# A nanobody against a DUF3887 protein

The site on the DUF3887 domain-containing protein from a Tissierellia bacterium posed a mixed chemical problem. Aromatic and aliphatic side chains lay among acidic residues and exposed backbone, so a binder had to cover greasy surface without leaving polar groups unpaired.

Target sequence: MRVILLLVLVIFTSCATQNPQNMCMEVVENYYDSLITQDLETQMDILEPFGLDKDSYRDVFLSHVLGGELHEIKIEHEDELLIMVKLDFTLNLDEEFTDNVSFHSGENRIQRYFSFFKGEDYRLKEILNKAIY

Starting nanobody: QVQLQESGGGLVQAGGSLRLSCAASGTISNIYSMGWYRQAPGKERELVASITSGGTTKYADSVKGRFTISRDNAKNTVYLQMNSLKPEDTAVYYCAVFKPNYRIGGLLTAYWGQGTQVTVSS

Co-folded model of the target and the binder:
């Protein structure tokens, strides 16, 4: 992973107190890192609220990931209900991946908006294609 | 929101054949793939065969050459023809349908059938 991401992870894990924005940013950074390295366990931990089946998620999606490029992670929005983190990245999928409305084989430029619910201990609530708040 | 109706399981002697079917209904737009998983007692669920909406198939090594998956897109139905059955094929067979989940950025999520028992006697 890039030096910038590693530095951010070290800072967050060594801090005695974390503010919520930094925690949410770290989750999104870990989502990206685990995606491009095919780290199934970390992917399942982050995506746990959505109840994905581990073996089928690996088979239909994660195993097809060749790598990617990170373009931007930032706080897109915060209000009394949620924190929203934008992830902008390139994802490369192998030739055996079947195209769908969300992803295709080859190079994908992807923007996603991660919403974390303040009232539920900053639980990841949704990952959307558009900033909706 | 996807209902799956499985049929075709049962008891068969080694060397015999069975044909499983699974029909999907409900919210069935944008199905990515359909397939069959199986789980024997004390083992993890494993992929048996899958077929994407574009017709690409995938098989577990243990069933290649013996099992054939096919799909009727108009009926949203997937079939598993199981030939040359062995006692090791004994398991509960589950139909699975995979669809994009737009609440999580289009990642594929599975809908599962109730399972149908296949028992192959020696």

Residues are numbered sequentially along each chain, not by an antibody scheme. All structures and binding effects here are model predictions, and experiments might show otherwise.

## CDR3 and the nonpolar surface

The first variant combined Y102W, I104P and L108Y in CDR3, where the original residues lay against target V101, F50/L52 and V60, respectively. It scored far below the starting design, and no reliable pose emerged. Proline may have distorted the loop, or the larger rings may have fitted poorly.

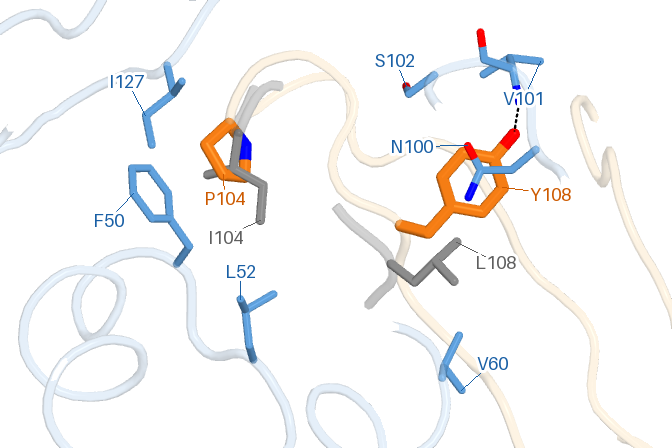
Binder edits L108Y and I104P near target F50, L52 and V60, with old side chains gray, new ones orange and target residues blue. Here and below, any dashes link polar atoms that lie close in one sampled model; the description keeps to bonds found in a majority of the models.

Y32M, Y102F and L107W came next. Binder Y32, in CDR1, had packed on target F97, T98 and N100 and hydrogen-bonded to the T98 backbone. Binder Y102 touched target V101, while L107 nestled among target L47, Y57, F61 and F103. Predicted affinity was much lower, with no dependable placement. Tryptophan was plausibly too bulky for that cluster.

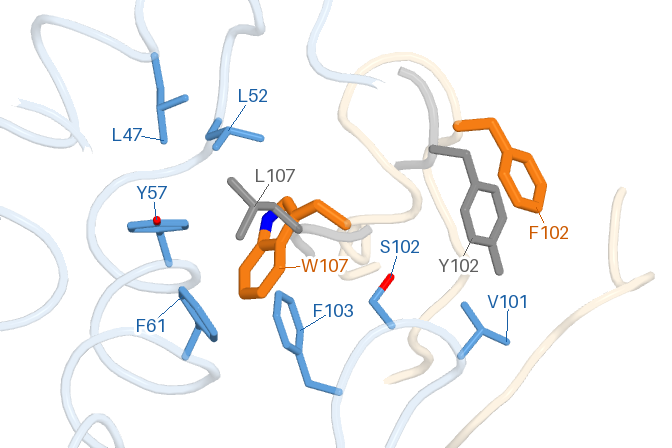
Binder edits L107W and Y102F beside target L47, Y57, F61, V101 and F103.

## CDR1 and CDR2

Y32F removed the hydroxyl from the tyrosine at the target's T98 loop. It came with T56P and K58H, at CDR2 residues that only grazed target T98 and D59. Predicted affinity was essentially unchanged, and the starting design remained the current lead. Binder F32 packed on target T98, D99 and N100 without the hydrogen bond, and neither CDR2 replacement made lasting contact. That bond appeared dispensable.

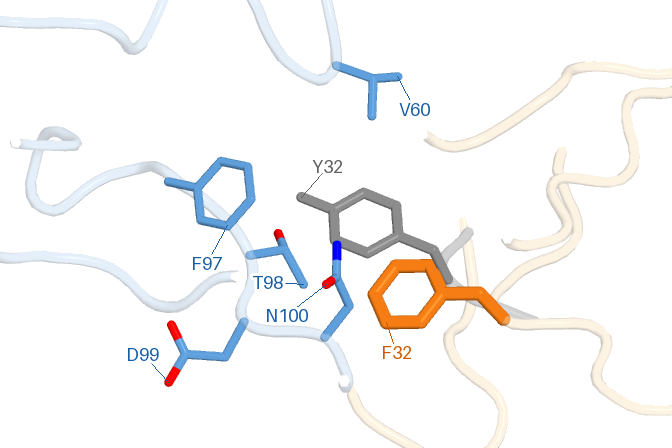
Binder edit Y32F with target F97, T98, D99 and N100.

## The CDR3 loop and its neighbors

Another variant joined Y102F, G106S and L108F. Binder Y102 and L108 had rested on target V101 and V60, and G106 had brushed target S102 and F103. It scored above the start and became the current lead.

The pose shifted. Binder S106 formed a backbone hydrogen bond to target S102 and also bonded to N129, F108 reached both target V60 and F61, and F102 only skimmed target I127 and L128. Binder E44 also lost its like-charge encounter with target D55. Any of these changes could have contributed.

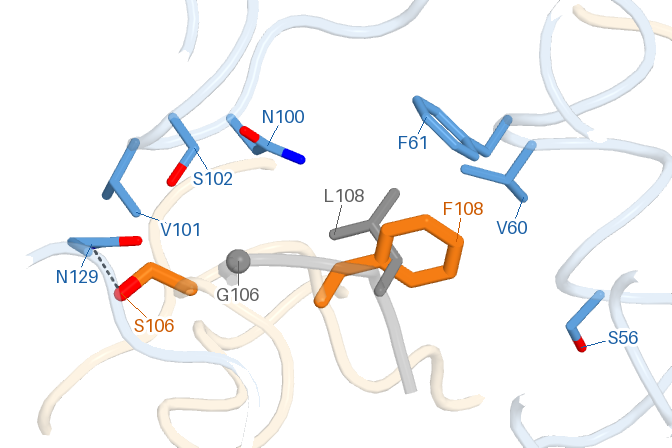
Binder edits L108F and G106S with target V60, F61, S102 and N129.

K58N, S106F and L107M were tried on this lead. Binder K58 now had a salt bridge to target D99 and hydrogen bonds to S105 and the F97 backbone. Binder S106 bonded to target S102 and N129, and L107 packed on target Y57, F61 and F103. The set was predicted to diminish binding sharply, leaving the pose uncertain. Lost charge, crowding at 106 and altered packing were all possible causes.

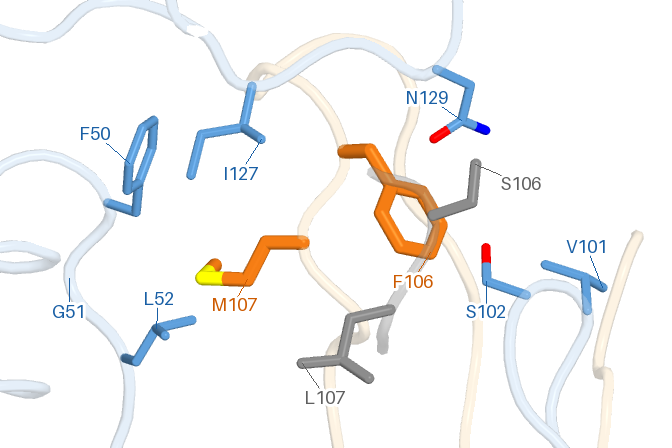
Binder edits L107M and S106F, laid onto the earlier pose, near target F50, L52, S102 and N129.

F98L, S106G and L107V each shrank a side chain: binder F98 on target V60 and T98, S106 beside target N129, and L107 in the target's aromatic cluster. This variant scored far below the current lead and could not be placed reliably. The shorter, β-branched valine may have left the cluster underfilled.

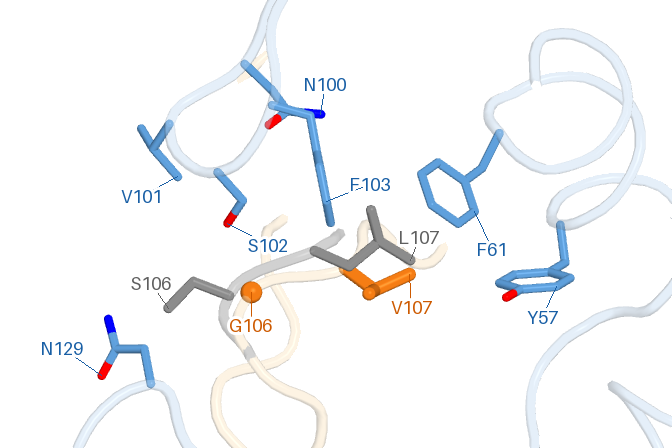
Binder edits L107V and S106G with target Y57, F61, S102, F103 and N129.

R103M was paired with L107D, again at the aromatic cluster. Binder R103 had packed on target F50, hydrogen-bonded to the K125 backbone and paired backbones with I127. Predicted affinity fell steeply, and no credible pose remained. Burying a carboxylate among aromatic rings was probably costly, and methionine lacked arginine's hydrogen-bonding tip.

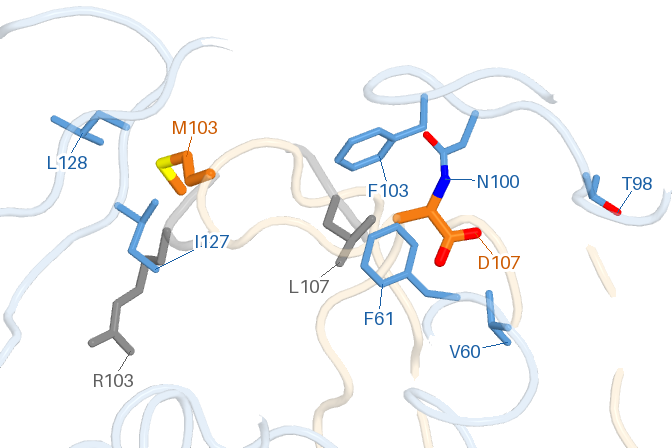
Binder edits L107D and R103M with target F61, F103, I127 and L128.

S106G, L107A and F108L trimmed the stretch facing target N129, the aromatic cluster and V60/F61. The result scored well below the current lead, without a settled pose. Since the starting design already had G106 and L108, alanine at 107 was the likeliest cause.

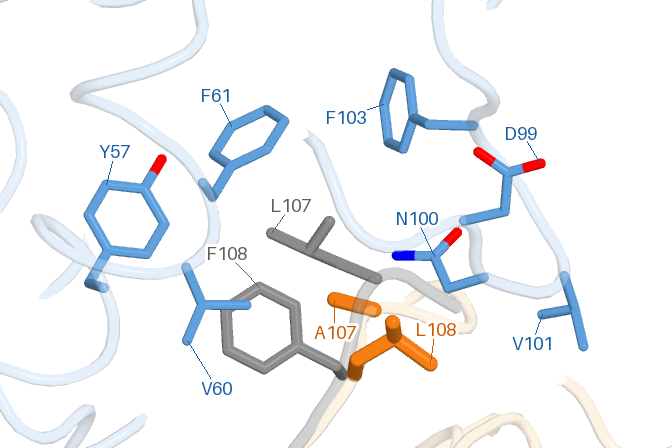
Binder edits F108L and L107A, laid onto the earlier pose, with target Y57, V60, F61 and F103.

P100A and F108L replaced a proline lying on target V101 and the ring on target V60 and F61. Together they were predicted to diminish binding greatly, and the placement was unreliable. Proline may have helped hold CDR3 in shape, though its edit was not tested alone.

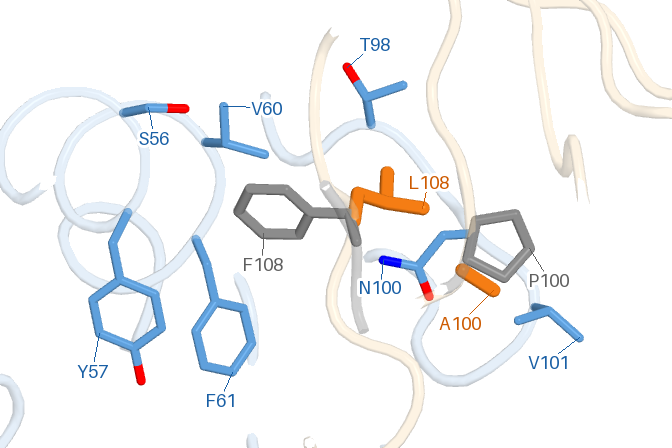
Binder edits F108L and P100A with target V60, F61 and V101.

## The target's strand edge and adjoining loop

P100R, I104F and G105D were made together. Binder P100 touched target V101, and I104 touched target F50 and L52. The G105 backbone hydrogen-bonded to target S102, R112 and the I127 main chain. Predicted affinity was far lower, with no trustworthy pose. Such close backbone pairing may leave no room for a side chain at 105.

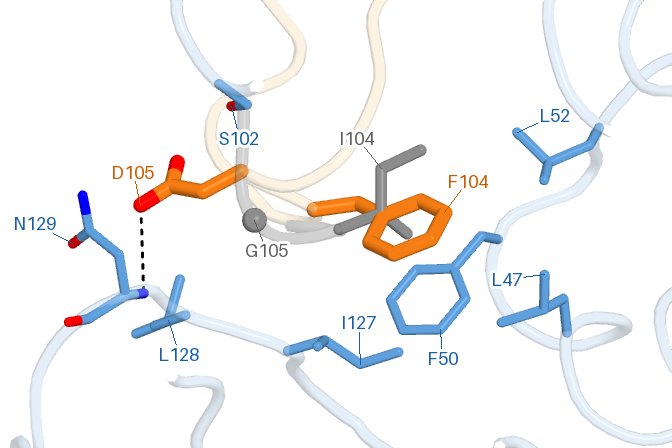
Binder edits G105D and I104F with target F50, L52, S102 and I127.

In Y32D, K58N and F108L, the tyrosine had covered target D99, N100 and V101, the lysine had paired with target D99, and the phenylalanine had met target V60 and F61. This combination scored far below the current lead and gave no clear pose. Removing a positive charge while adding a negative one may have suited the acidic loop poorly.

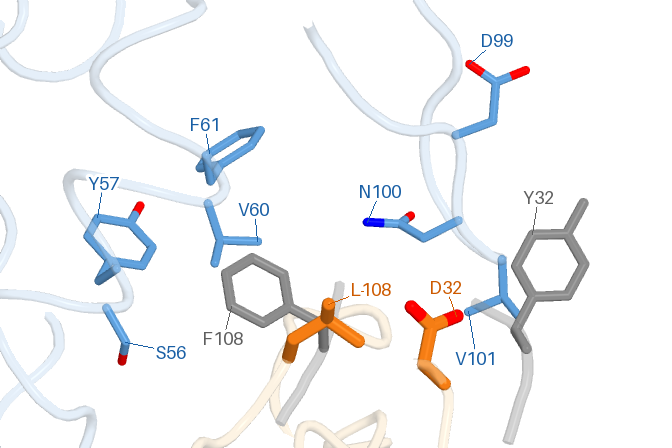
Binder edits F108L and Y32D with target V60, F61, D99, N100 and V101.

S50G and G105N altered a CDR2 serine hydrogen-bonded to target T98 and the glycine paired with target I127. The pair was predicted to diminish binding severely, and the pose was unresolved. Both side chains tried at 105 had now accompanied large losses, consistent with a need for glycine, although neither was isolated.

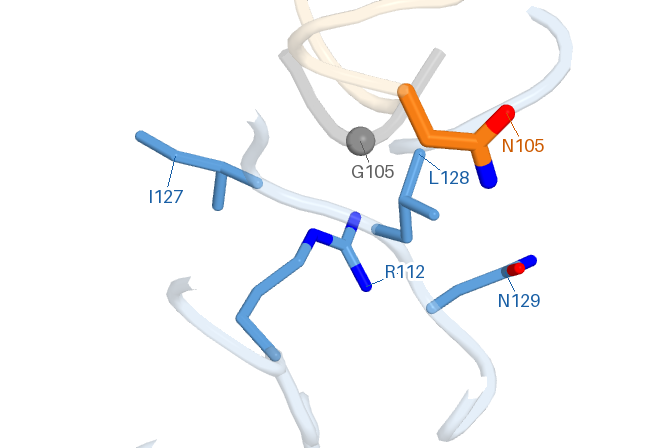
Binder edit G105N with target R112, I127, L128 and N129.

## The aromatic cluster

S106G, L107G and F108L returned to the residues contacting target N129, Y57/F61/F103 and V60/F61. The variant scored far below the current lead. It adopted a different pose, in which binder G106 and G107 made only glancing contacts and L108 bonded through its backbone to target D53 and S56. Without leucine at 107, the loop seemed to lose its anchor.

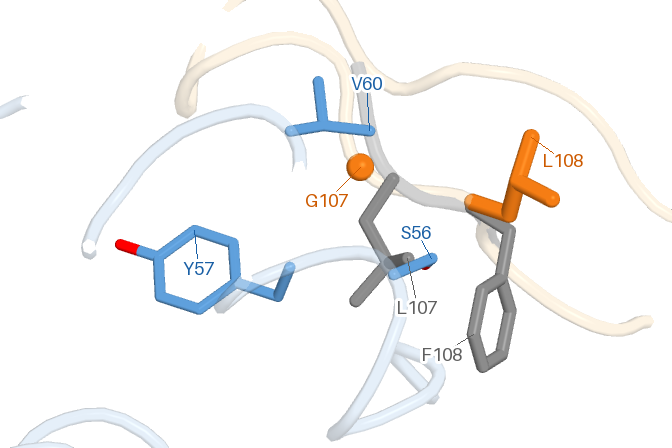
Binder edits F108L and L107G, with the old binder laid onto the new pose, near target S56, Y57 and V60.

## The polar rim

Y32D and S106G changed the tyrosine over target D99, N100 and V101 and the serine bonded to target S102 and N129. Predicted affinity was higher, and this variant became the current lead. Binder D32 packed on target N100 and hydrogen-bonded to the V101 backbone, while G106 kept the backbone bond to target S102. The contacts did not clearly explain the gain. It did suggest that neither edit had driven the earlier losses, casting more suspicion on K58N and the edits at 107.

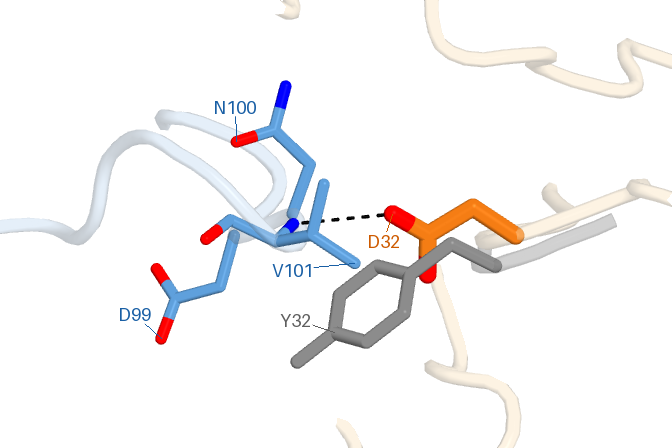
Binder edit Y32D with target D99, N100 and V101.

S53R, F98W and F108L were added to that lead. Binder S53 had no persistent target contact, F98 lay on target V60 and T98, and F108 lay on target V60 and N100. The variant scored far above the current lead and replaced it.

Binder W98 packed on target V60 and hydrogen-bonded to S56, as an indole can and a phenyl ring cannot. Binder L108 stayed on target V60, and R53 made no stable contact. In the framework, Y37 gained a hydrogen bond to target D59 and R45 a salt bridge to target D53, while binder D32 lost its contacts. Tryptophan may have seated the binder better, but no edit could be credited alone.

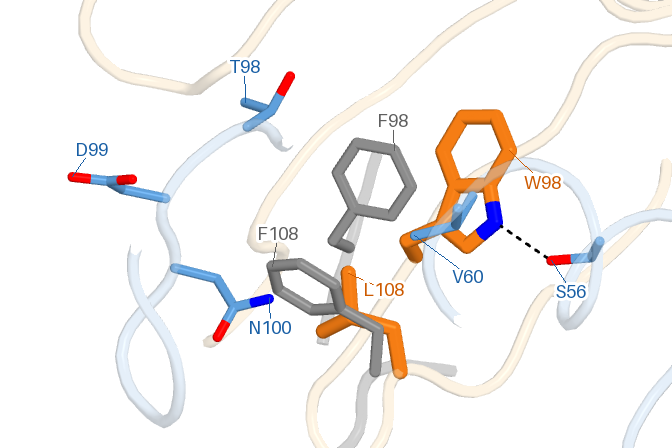
Binder edits F108L and F98W with target S56, V60, T98 and N100.

## What the target wants

That last variant was the best overall, with a confidently modelled interface and predicted affinity far higher than at the start. It retained Y32D, S53R, F98W and Y102F, while positions 106 and 108 had reverted.

Final nanobody: QVQLQESGGGLVQAGGSLRLSCAASGTISNIDSMGWYRQAPGKERELVASITRGGTTKYADSVKGRFTISRDNAKNTVYLQMNSLKPEDTAVYYCAVWKPNFRIGGLLTAYWGQGTQVTVSS

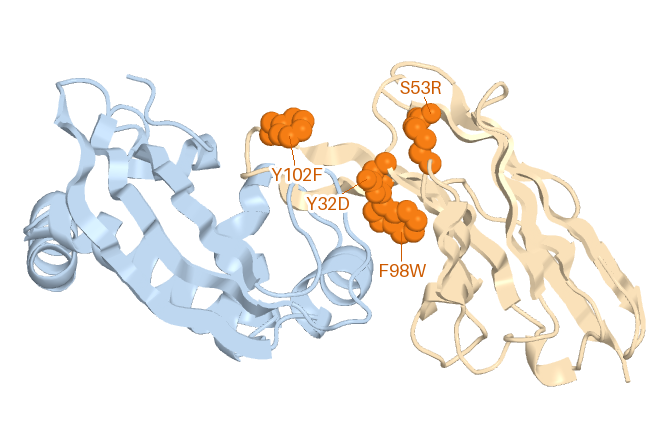
The final complex, with the target pale blue, the binder pale orange and side chains that differ from the start as orange spheres.

The predictions favored a nonpolar CDR3 core: binder L107 against target Y57, F61 and F103, I104 against F50 and L52, and P100 and F102 against V101. Target V60 suited binder L108 together with W98, an aromatic able to hydrogen-bond to target S56. Binder R103 and G105 paired with the target I127 backbone, the arginine also forming a salt bridge with target E126.

Around this core, the models favored cations and hydrogen-bond donors: binder R45 at target D53 and D55, Y37 at target D59, and K58 at the target E96 backbone. Position 32 was more permissive. Although the evidence came from combined edits, the predictions argued against replacing binder L107 or P100, adding a side chain at 105, or putting proline or an aromatic ring at 104.